# Shaping a nanobody against a Paracoccus DUF6173 protein

The surface this nanobody covers includes one face of a helix, a neighbouring stretch of β-strand and the tail of the target chain. It mixes aromatic and aliphatic side chains with charged ones. The target is a DUF6173 family protein from Paracoccus, and its sequence here may represent a single domain.

Target sequence: MPAISPDKAICAEAEQAAMLYAAEEVFNHILGRVKAFQAQLPEDHELGLQLADMGAGQALHVRGMSYKNPNIIEFSGMLNGAQQVLIIQHISQLSFLLIAVPPPADQKPYRIGFGADL

Starting nanobody: QVQLQESGGGSVQAGGSLKLSCAASGRTFGIAIMGWFRQAPGQDREFVATITGAGRTNYADSVKGRFTISRDNAKNTGYLQMNSLKPEDTAVYYCAAAETYSVGTGQPYDYWGQGTQVTVSS

Modelled complex:
Amino acid sequence: MPAISPDKAICAEAEQAAMLYAAEEVFNHILGRVKAFQAQLPEDHELGLQLADMGAGQALHVRGMSYKNPNIIEFSGMLNGAQQVLIIQHISQLSFLLIAVPPPADQKPYRIGFGADL
Amino acid sequence: QVQLQESGGGSVQAGGSLKLSCAASGRTFGIAIMGWFRQAPGQDREFVATITGAGRTNYADSVKGRFTISRDNAKNTGYLQMNSLKPEDTAVYYCAAAETYSVGTGQPYDYWGQGTQVTVSS
């Protein structure tokens, strides 16, 4: 039997890893964009997330982001600042806006992406 | 379901080195993050280090520059290389893993090992 080329074996491993950890790569990209977007927000605003099928004036006040490899991304927070929700999406279905929203009444604006990972 | 088993603990003099291993079995493809925690007698369990499936690491300030976390996904095994050990590193070390990586709301861990003792004498 001919031996498998080391270069082919390395490429196959890289492609399989890319498939298995795709959600992590997408999550890292989105988190980077979120951090950059938050840096430009007014001091009295926080991050909102709006899916394409949300009604006008509706937004998720983002409190958490998570992923589960290979293909799942989740956003948690409060819809319109009040209702606790969890958005669960496959990475191939992502389509949303990052928007500036005022924080819920009597709360300080929230910034995500700066907590300890424990 | 995932099972975690630590090994590599023991006794060493201050300034020495140990390498801990955490062997995972079961549905290990779904592990998004592995971590090491430690607990000394009479103390709360404390975070030591974490590593994601793609290799991104995070360390407690108390171990930065001395400890290195790594992960061999083909062997389903995580490692903690501990160098320049101090008596204050004496603790039971626990491996942990989670299927979901989270930011903003804390990081729960789904699976824990039984722990391995590390003792550093002066």

All structures and all shifts in binding come from computation, not experiment. Numbering runs sequentially along each chain rather than following an antibody scheme. Each design alters the incumbent, the best design so far, and is compared with it. Changed positions always belong to the binder.

## 1. Position 104

What does G to A at position 104, in CDR3, do?

Result: Predicted binding is about the same, and the incumbent stays. The glycine backbone hydrogen-bonds to target Y110, whereas alanine rests against target I91 with the nanobody docked differently. A similar outcome can conceal a different pose.

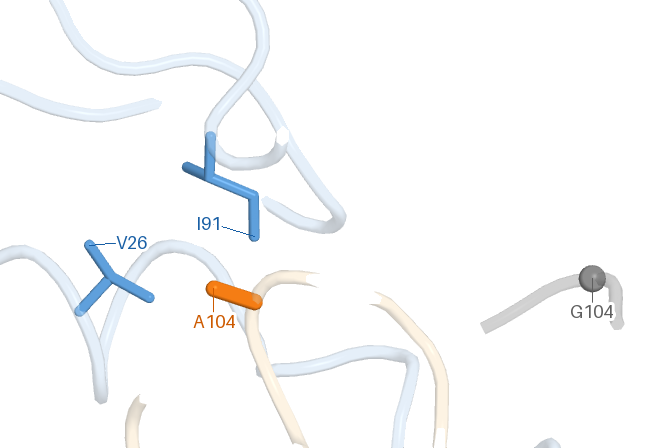
G to A at position 104 near target V26 and I91, with the old binder overlaid on the new pose; the old side chain is gray, the new one orange and target residues blue. Throughout, dashed lines are the polar contacts of just the one model drawn; the text counts only contacts that most of the models share.

## 2. Position 100

Does T to S at position 100, in CDR3, matter?

Result: The change is predicted to be harmless, but is not kept. Threonine only grazes target S66, Y67 and K68, and serine grazes the last two, so the missing methyl probably contributes little. Elsewhere, binder V103 meets target L31, while binder G104 loses its bond to Y110.

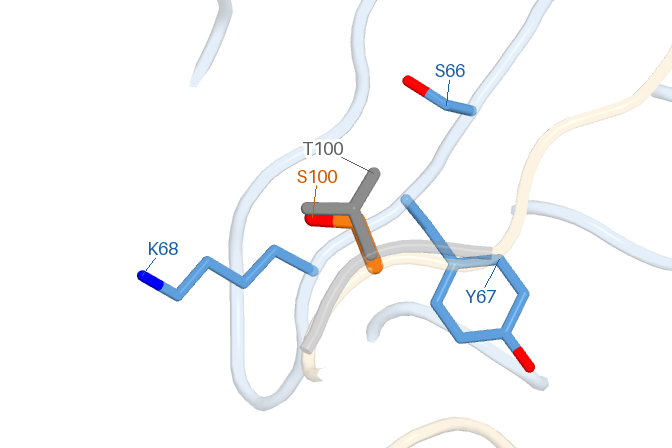
T to S at position 100, beside target S66, Y67 and K68.

## 3. Positions 102 and 104

How does CDR3 take S to T at position 102 together with G to L at position 104?

Result: The predicted loss is large. Serine lightly touches target M65, S66 and D117, and glycine bonds to Y110, but their replacements leave no reliable pose. Added bulk may crowd the loop, though neither change can be blamed separately.

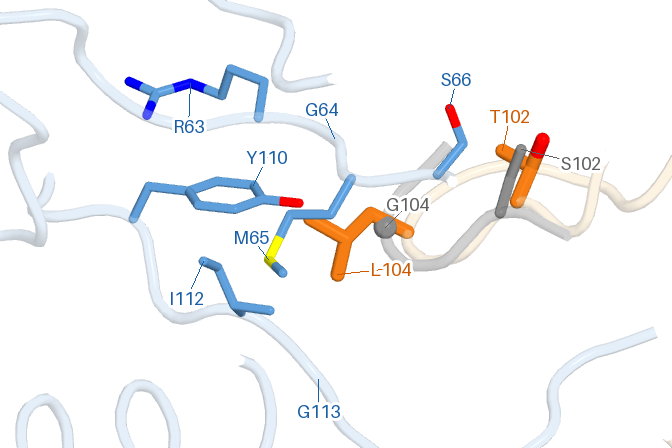
S to T at position 102 and G to L at position 104, with target R63 through S66, Y110, I112 and G113.

## 4. Positions 29 and 99

What follows from F to L at position 29, in CDR1, plus E to D at position 99, in CDR3?

Result: The design comes out behind in the prediction. Originally, phenylalanine lies against target L20 and glutamate forms a salt bridge with target K68. In the new, different pose, leucine skims target R33 and aspartate has no lasting partner. Aspartate may be too short to reach K68, but the paired changes leave this uncertain.

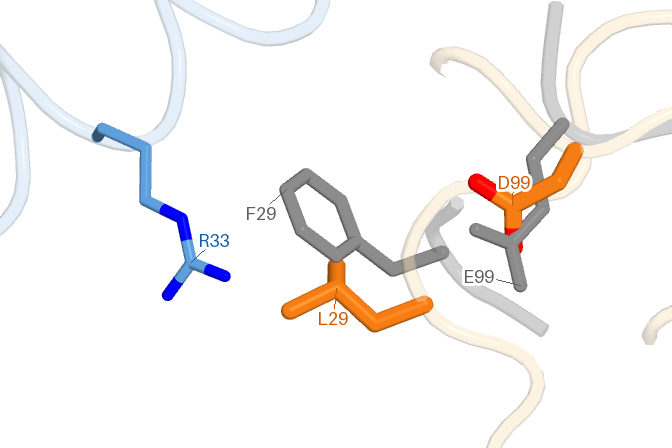
F to L at position 29 and E to D at position 99, with target R33 and the old binder overlaid on the new pose.

## 5. Positions 52 and 102

What about T to I at position 52, in CDR2, with S to D at position 102?

Result: Predicted binding is far weaker, and the placement becomes unreliable. Isoleucine lacks the hydroxyl that lets threonine hydrogen-bond to target E24. Aspartate adds negative charge where serine sits close to target D117. Either could be responsible.

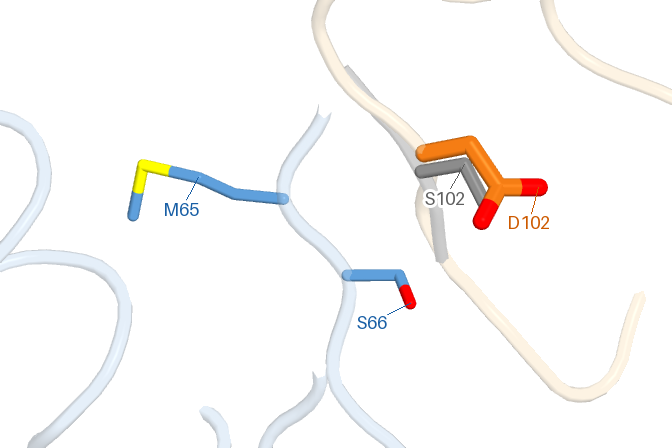
S to D at position 102, beside target M65 and S66.

## 6. Positions 29 and 99

How does F to L at position 29 fare alongside E to G at position 99?

Result: This pair is predicted to be harmful. Leucine keeps the contact with target L20, but glycine merely brushes Y67, K68 and N69. The pose shifts, and binder R56 gains a salt bridge with target E24. Both designs that replace E99 lose its bridge to K68, suggesting that it matters, although both also carry L29.

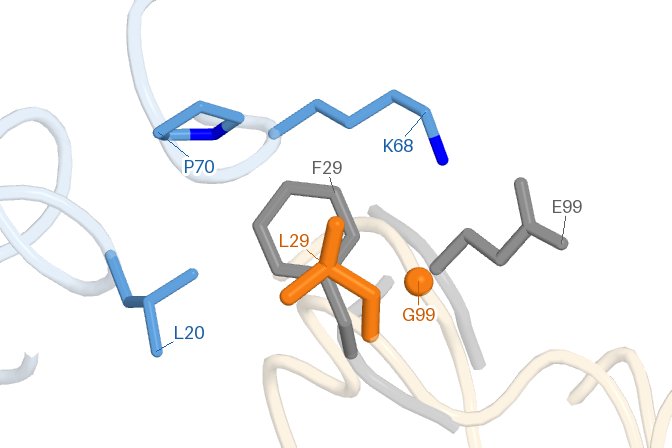
F to L at position 29 and E to G at position 99, with target L20, K68 and P70.

## 7. Position 58

What is the effect of N to P at position 58, in CDR2?

Result: The design is predicted to bind more weakly. A faint contact with target D117 becomes a faint one with A116, which hardly explains the loss. Proline restricts the backbone and lacks an amide hydrogen, so it may disturb the nanobody itself.

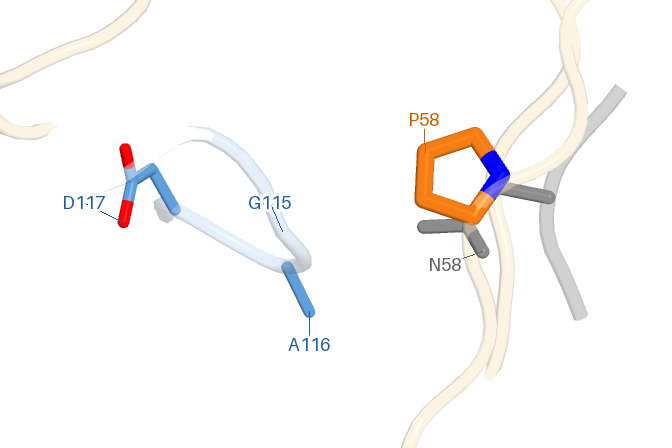
N to P at position 58, near target G115, A116 and D117.

## 8. Position 104

What happens with G to Y at position 104?

Result: This change alone brings a large predicted loss. Where the glycine backbone bonds to target Y110, tyrosine yields no dependable pose. With alanine tolerated in another pose and the leucine design also far behind, the likely lesson is that space here is limited.

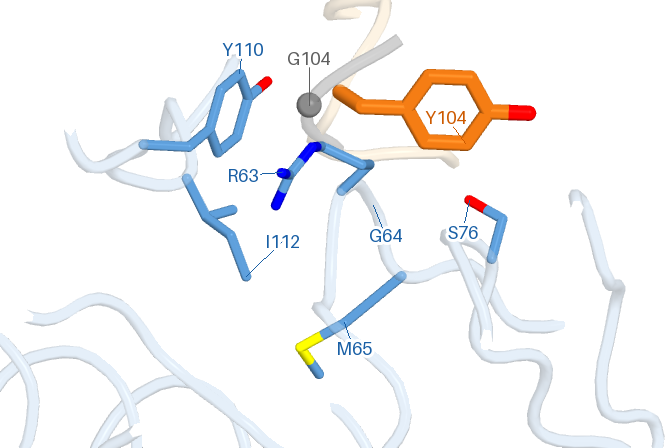
G to Y at position 104, among target R63, G64, M65, S76, Y110 and I112.

## 9. Position 101

How does Y to W at position 101, in CDR3, turn out?

Result: The design falls far behind in the prediction. Tyrosine nestles against target F27, Y67 and D117, hydrogen-bonds to D117 and pairs its backbone with that of Y67. Tryptophan leaves the docking uncertain, perhaps because its broad, fused rings do not fit.

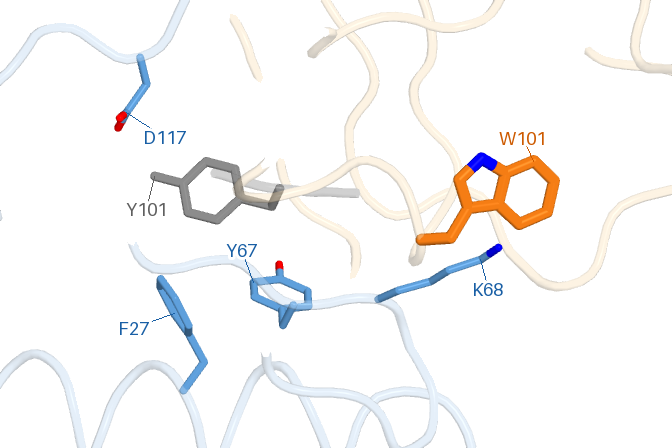
Y to W at position 101, with the variant overlaid on the earlier pose near target F27, Y67, K68 and D117.

## 10. Position 101

And Y to H at position 101?

Result: Predicted binding is stronger, making this the incumbent. Histidine gives up target F27 and D117, but retains the packing and backbone pairing with Y67 and adds a hydrogen bond to it. Binder R56 now meets target N28, and binder V103 meets L31. A less bulky side chain may let the surrounding loops settle closer.

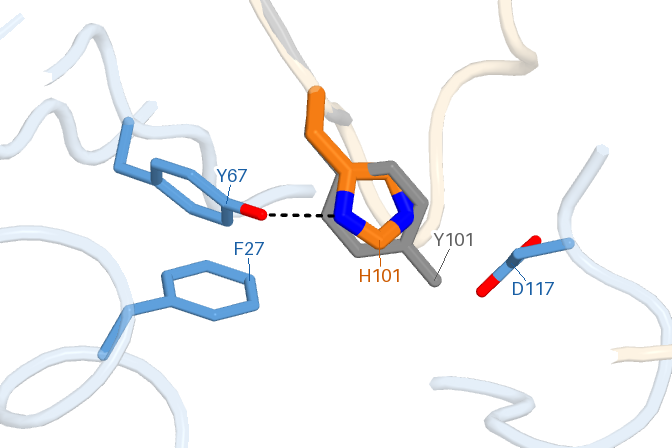
Y to H at position 101, with target F27, Y67 and D117.

## 11. Position 29

What comes of F to S at position 29?

Result: There is a predicted gain, and S29 joins H101 in the incumbent. Serine abandons phenylalanine's contact with target L20 and finds no stable replacement. However, binder R56 forms salt bridges with target E24 and E25. The benefit seems indirect, perhaps arising from a better seating of CDR2 against the helix.

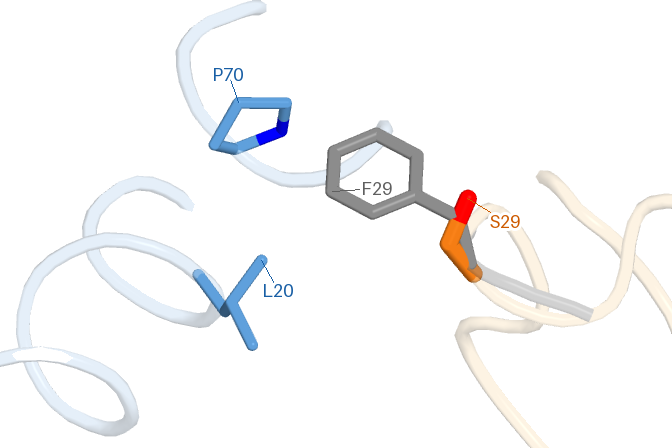
F to S at position 29, near target L20 and P70.

## 12. Position 103

What does V to T at position 103, in CDR3, bring?

Result: It is predicted to be very harmful. Valine sits against target F27, L31 and F114, with its backbone paired to M65. Threonine keeps all but the F114 contact and adds hydrogen bonds to D117 and the G113 backbone. These apparently cannot repay the cost of putting a hydroxyl in a greasy pocket.

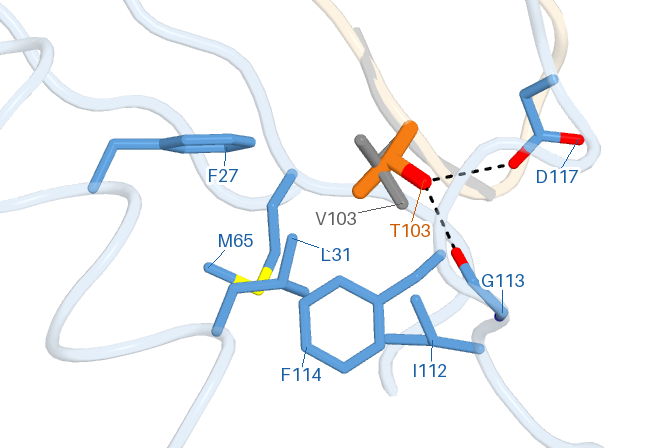
V to T at position 103, among target F27, L31, M65, I112, G113, F114 and D117.

## 13. Position 56

Where does R to Y at position 56, in CDR2, lead?

Result: The design is predicted to bind much more weakly. Arginine bridges to target E24 and E25 and leans on N28, while tyrosine only skims them. A rigid, neutral ring seems a poor substitute for a long, positive side chain beside this acidic patch.

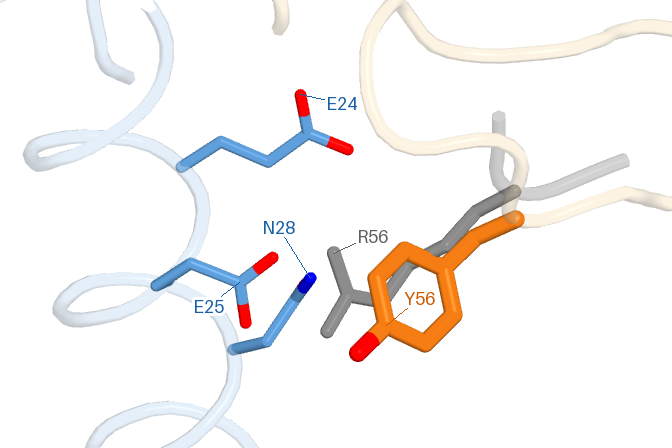
R to Y at position 56, facing target E24, E25 and N28.

## 14. Position 52

How much does T to A at position 52 matter?

Result: A large predicted loss follows. Threonine touches and hydrogen-bonds to target E24, whereas alanine makes only glancing contact with E24 and Y67. The backbone of binder G53 picks up E24, but binder R56 loses its salt bridges and its N28 contact. The hydroxyl, also absent from the earlier isoleucine design, probably helps position CDR2.

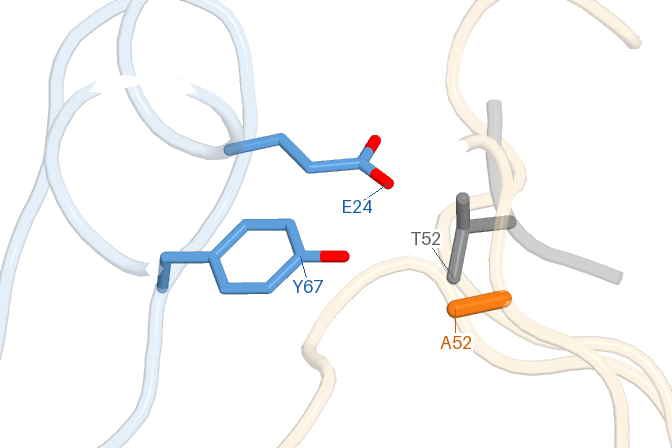
T to A at position 52, beside target E24 and Y67.

## 15. Position 56

How does R to H at position 56 compare?

Result: Predicted binding is weaker. Histidine hydrogen-bonds to target N28, and binder E99 gains packing against K68, but the bridges to E24 and E25 disappear. Shorter and mostly neutral, histidine probably lacks the reach and charge to replace arginine.

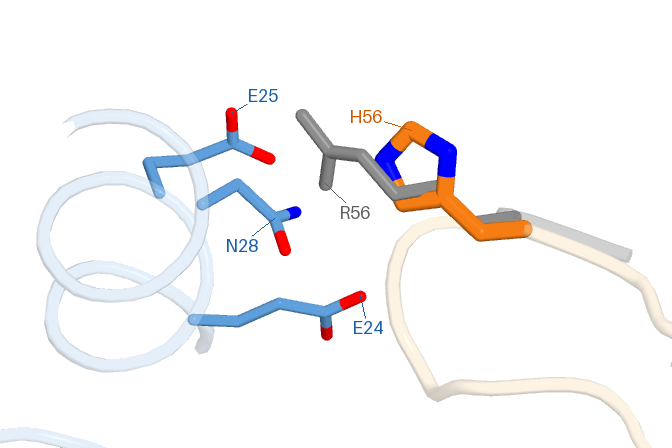
R to H at position 56, with target E24, E25 and N28.

## 16. Position 109

What happens after Y to F at position 109, in CDR3?

Result: The design comes out far behind in the prediction. Both rings rest against target L118, and binder G104 even regains its backbone bond to Y110. The contacts do not explain the loss, which suggests some less obvious role for the tyrosine hydroxyl.

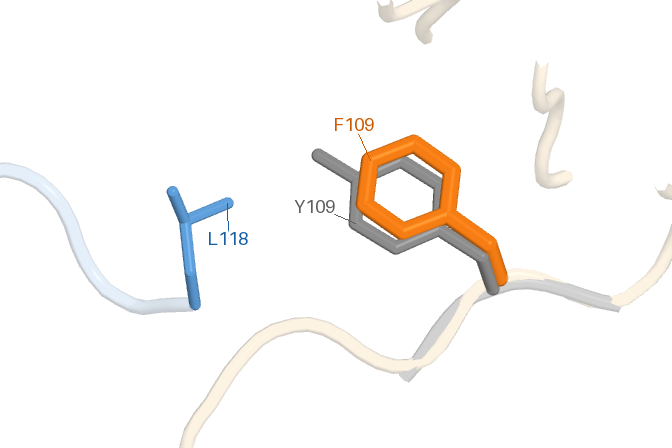
Y to F at position 109, beside target L118.

## 17. Position 56

What about R to L at position 56?

Result: The outcome is a predicted loss. Leucine cannot form arginine's salt bridges with target E24 and E25, and scarcely reaches N28. Aromatic, polar and aliphatic replacements all trail arginine, consistent with a preference for length and positive charge.

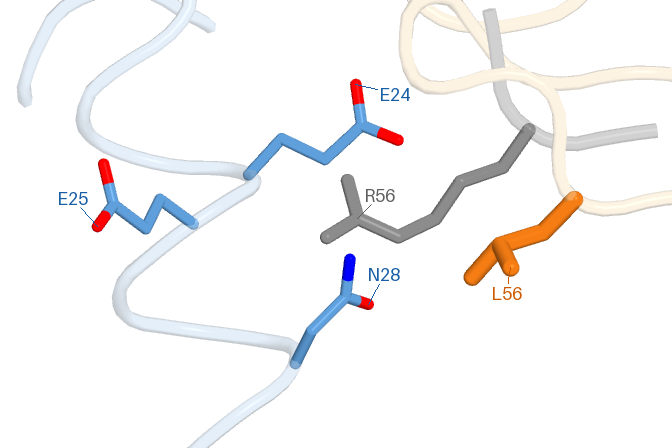
R to L at position 56, near target E24, E25 and N28.

## 18. Positions 54 and 101

What does A to L at position 54, in CDR2, do together with H to K at position 101?

Result: The design is predicted to bind more tightly and becomes the incumbent. Leucine preserves alanine's contacts with target Y21 and E24, including the backbone bond to E24, and extends to E25. Slender lysine keeps the packing and backbone pairing with target Y67 but drops histidine's extra hydrogen bond.

The backbones of binder G30 and G53 gain bonds to target N69 and E24, respectively, and binder N73 settles against Y21. R56 loses its salt bridges, so these are evidently not essential in every setting. Fuller coverage of the helix may compensate, but credit cannot be assigned to either change alone.

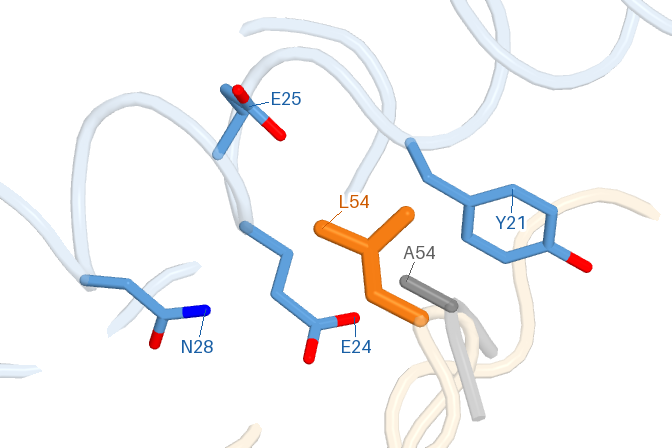
A to L at position 54, with target Y21, E24, E25 and N28.

## What this target wants

The best design overall carries S29, L54 and K101. It comes out far ahead of the start in the prediction, with a confidently modelled interface.

Final nanobody: QVQLQESGGGSVQAGGSLKLSCAASGRTSGIAIMGWFRQAPGQDREFVATITGLGRTNYADSVKGRFTISRDNAKNTGYLQMNSLKPEDTAVYYCAAAETKSVGTGQPYDYWGQGTQVTVSS

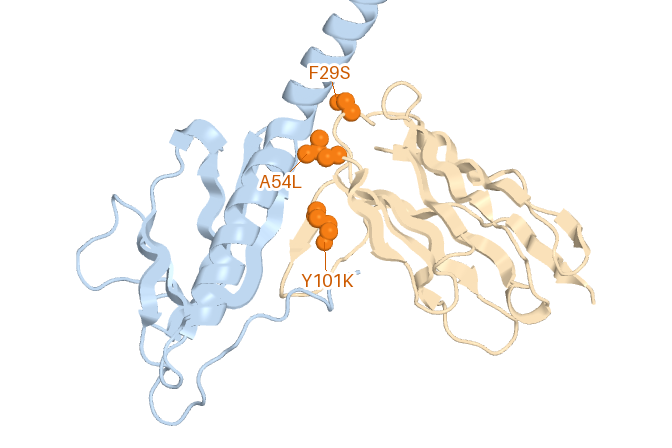
The whole final complex, with the target pale blue, the binder pale orange and side chains that differ from the start as orange spheres.

Along the target strand, the predictions favor backbone pairing from binder positions 101 and 103 to Y67 and M65. Position 103 suits nonpolar valine, which fits against target F27, L31 and F114. Position 101 does well with histidine or, alongside L54, lysine. Binder E99 offers a long acidic side chain to target K68, although binder R27 remains close to that like charge.

At the helix, the predictions favor the hydroxyl of binder T52 for target E24, and arginine at position 56 beside N28. Binder L54, tested only with K101, covers target Y21, E24 and E25. Position 29 does better with small, polar serine than with phenylalanine.

At the tail, they favor tyrosine at position 109, which in the final model touches target L118 and hydrogen-bonds to its backbone. Binder F47 and Q107 also contact L118, while the backbones of binder G104 and G106 bond to target D117.

The predictions argue against bulk at 104, tryptophan at 101, a hydroxyl at 103, proline at 58, replacing R56 and removing the hydroxyl at 52 or 109.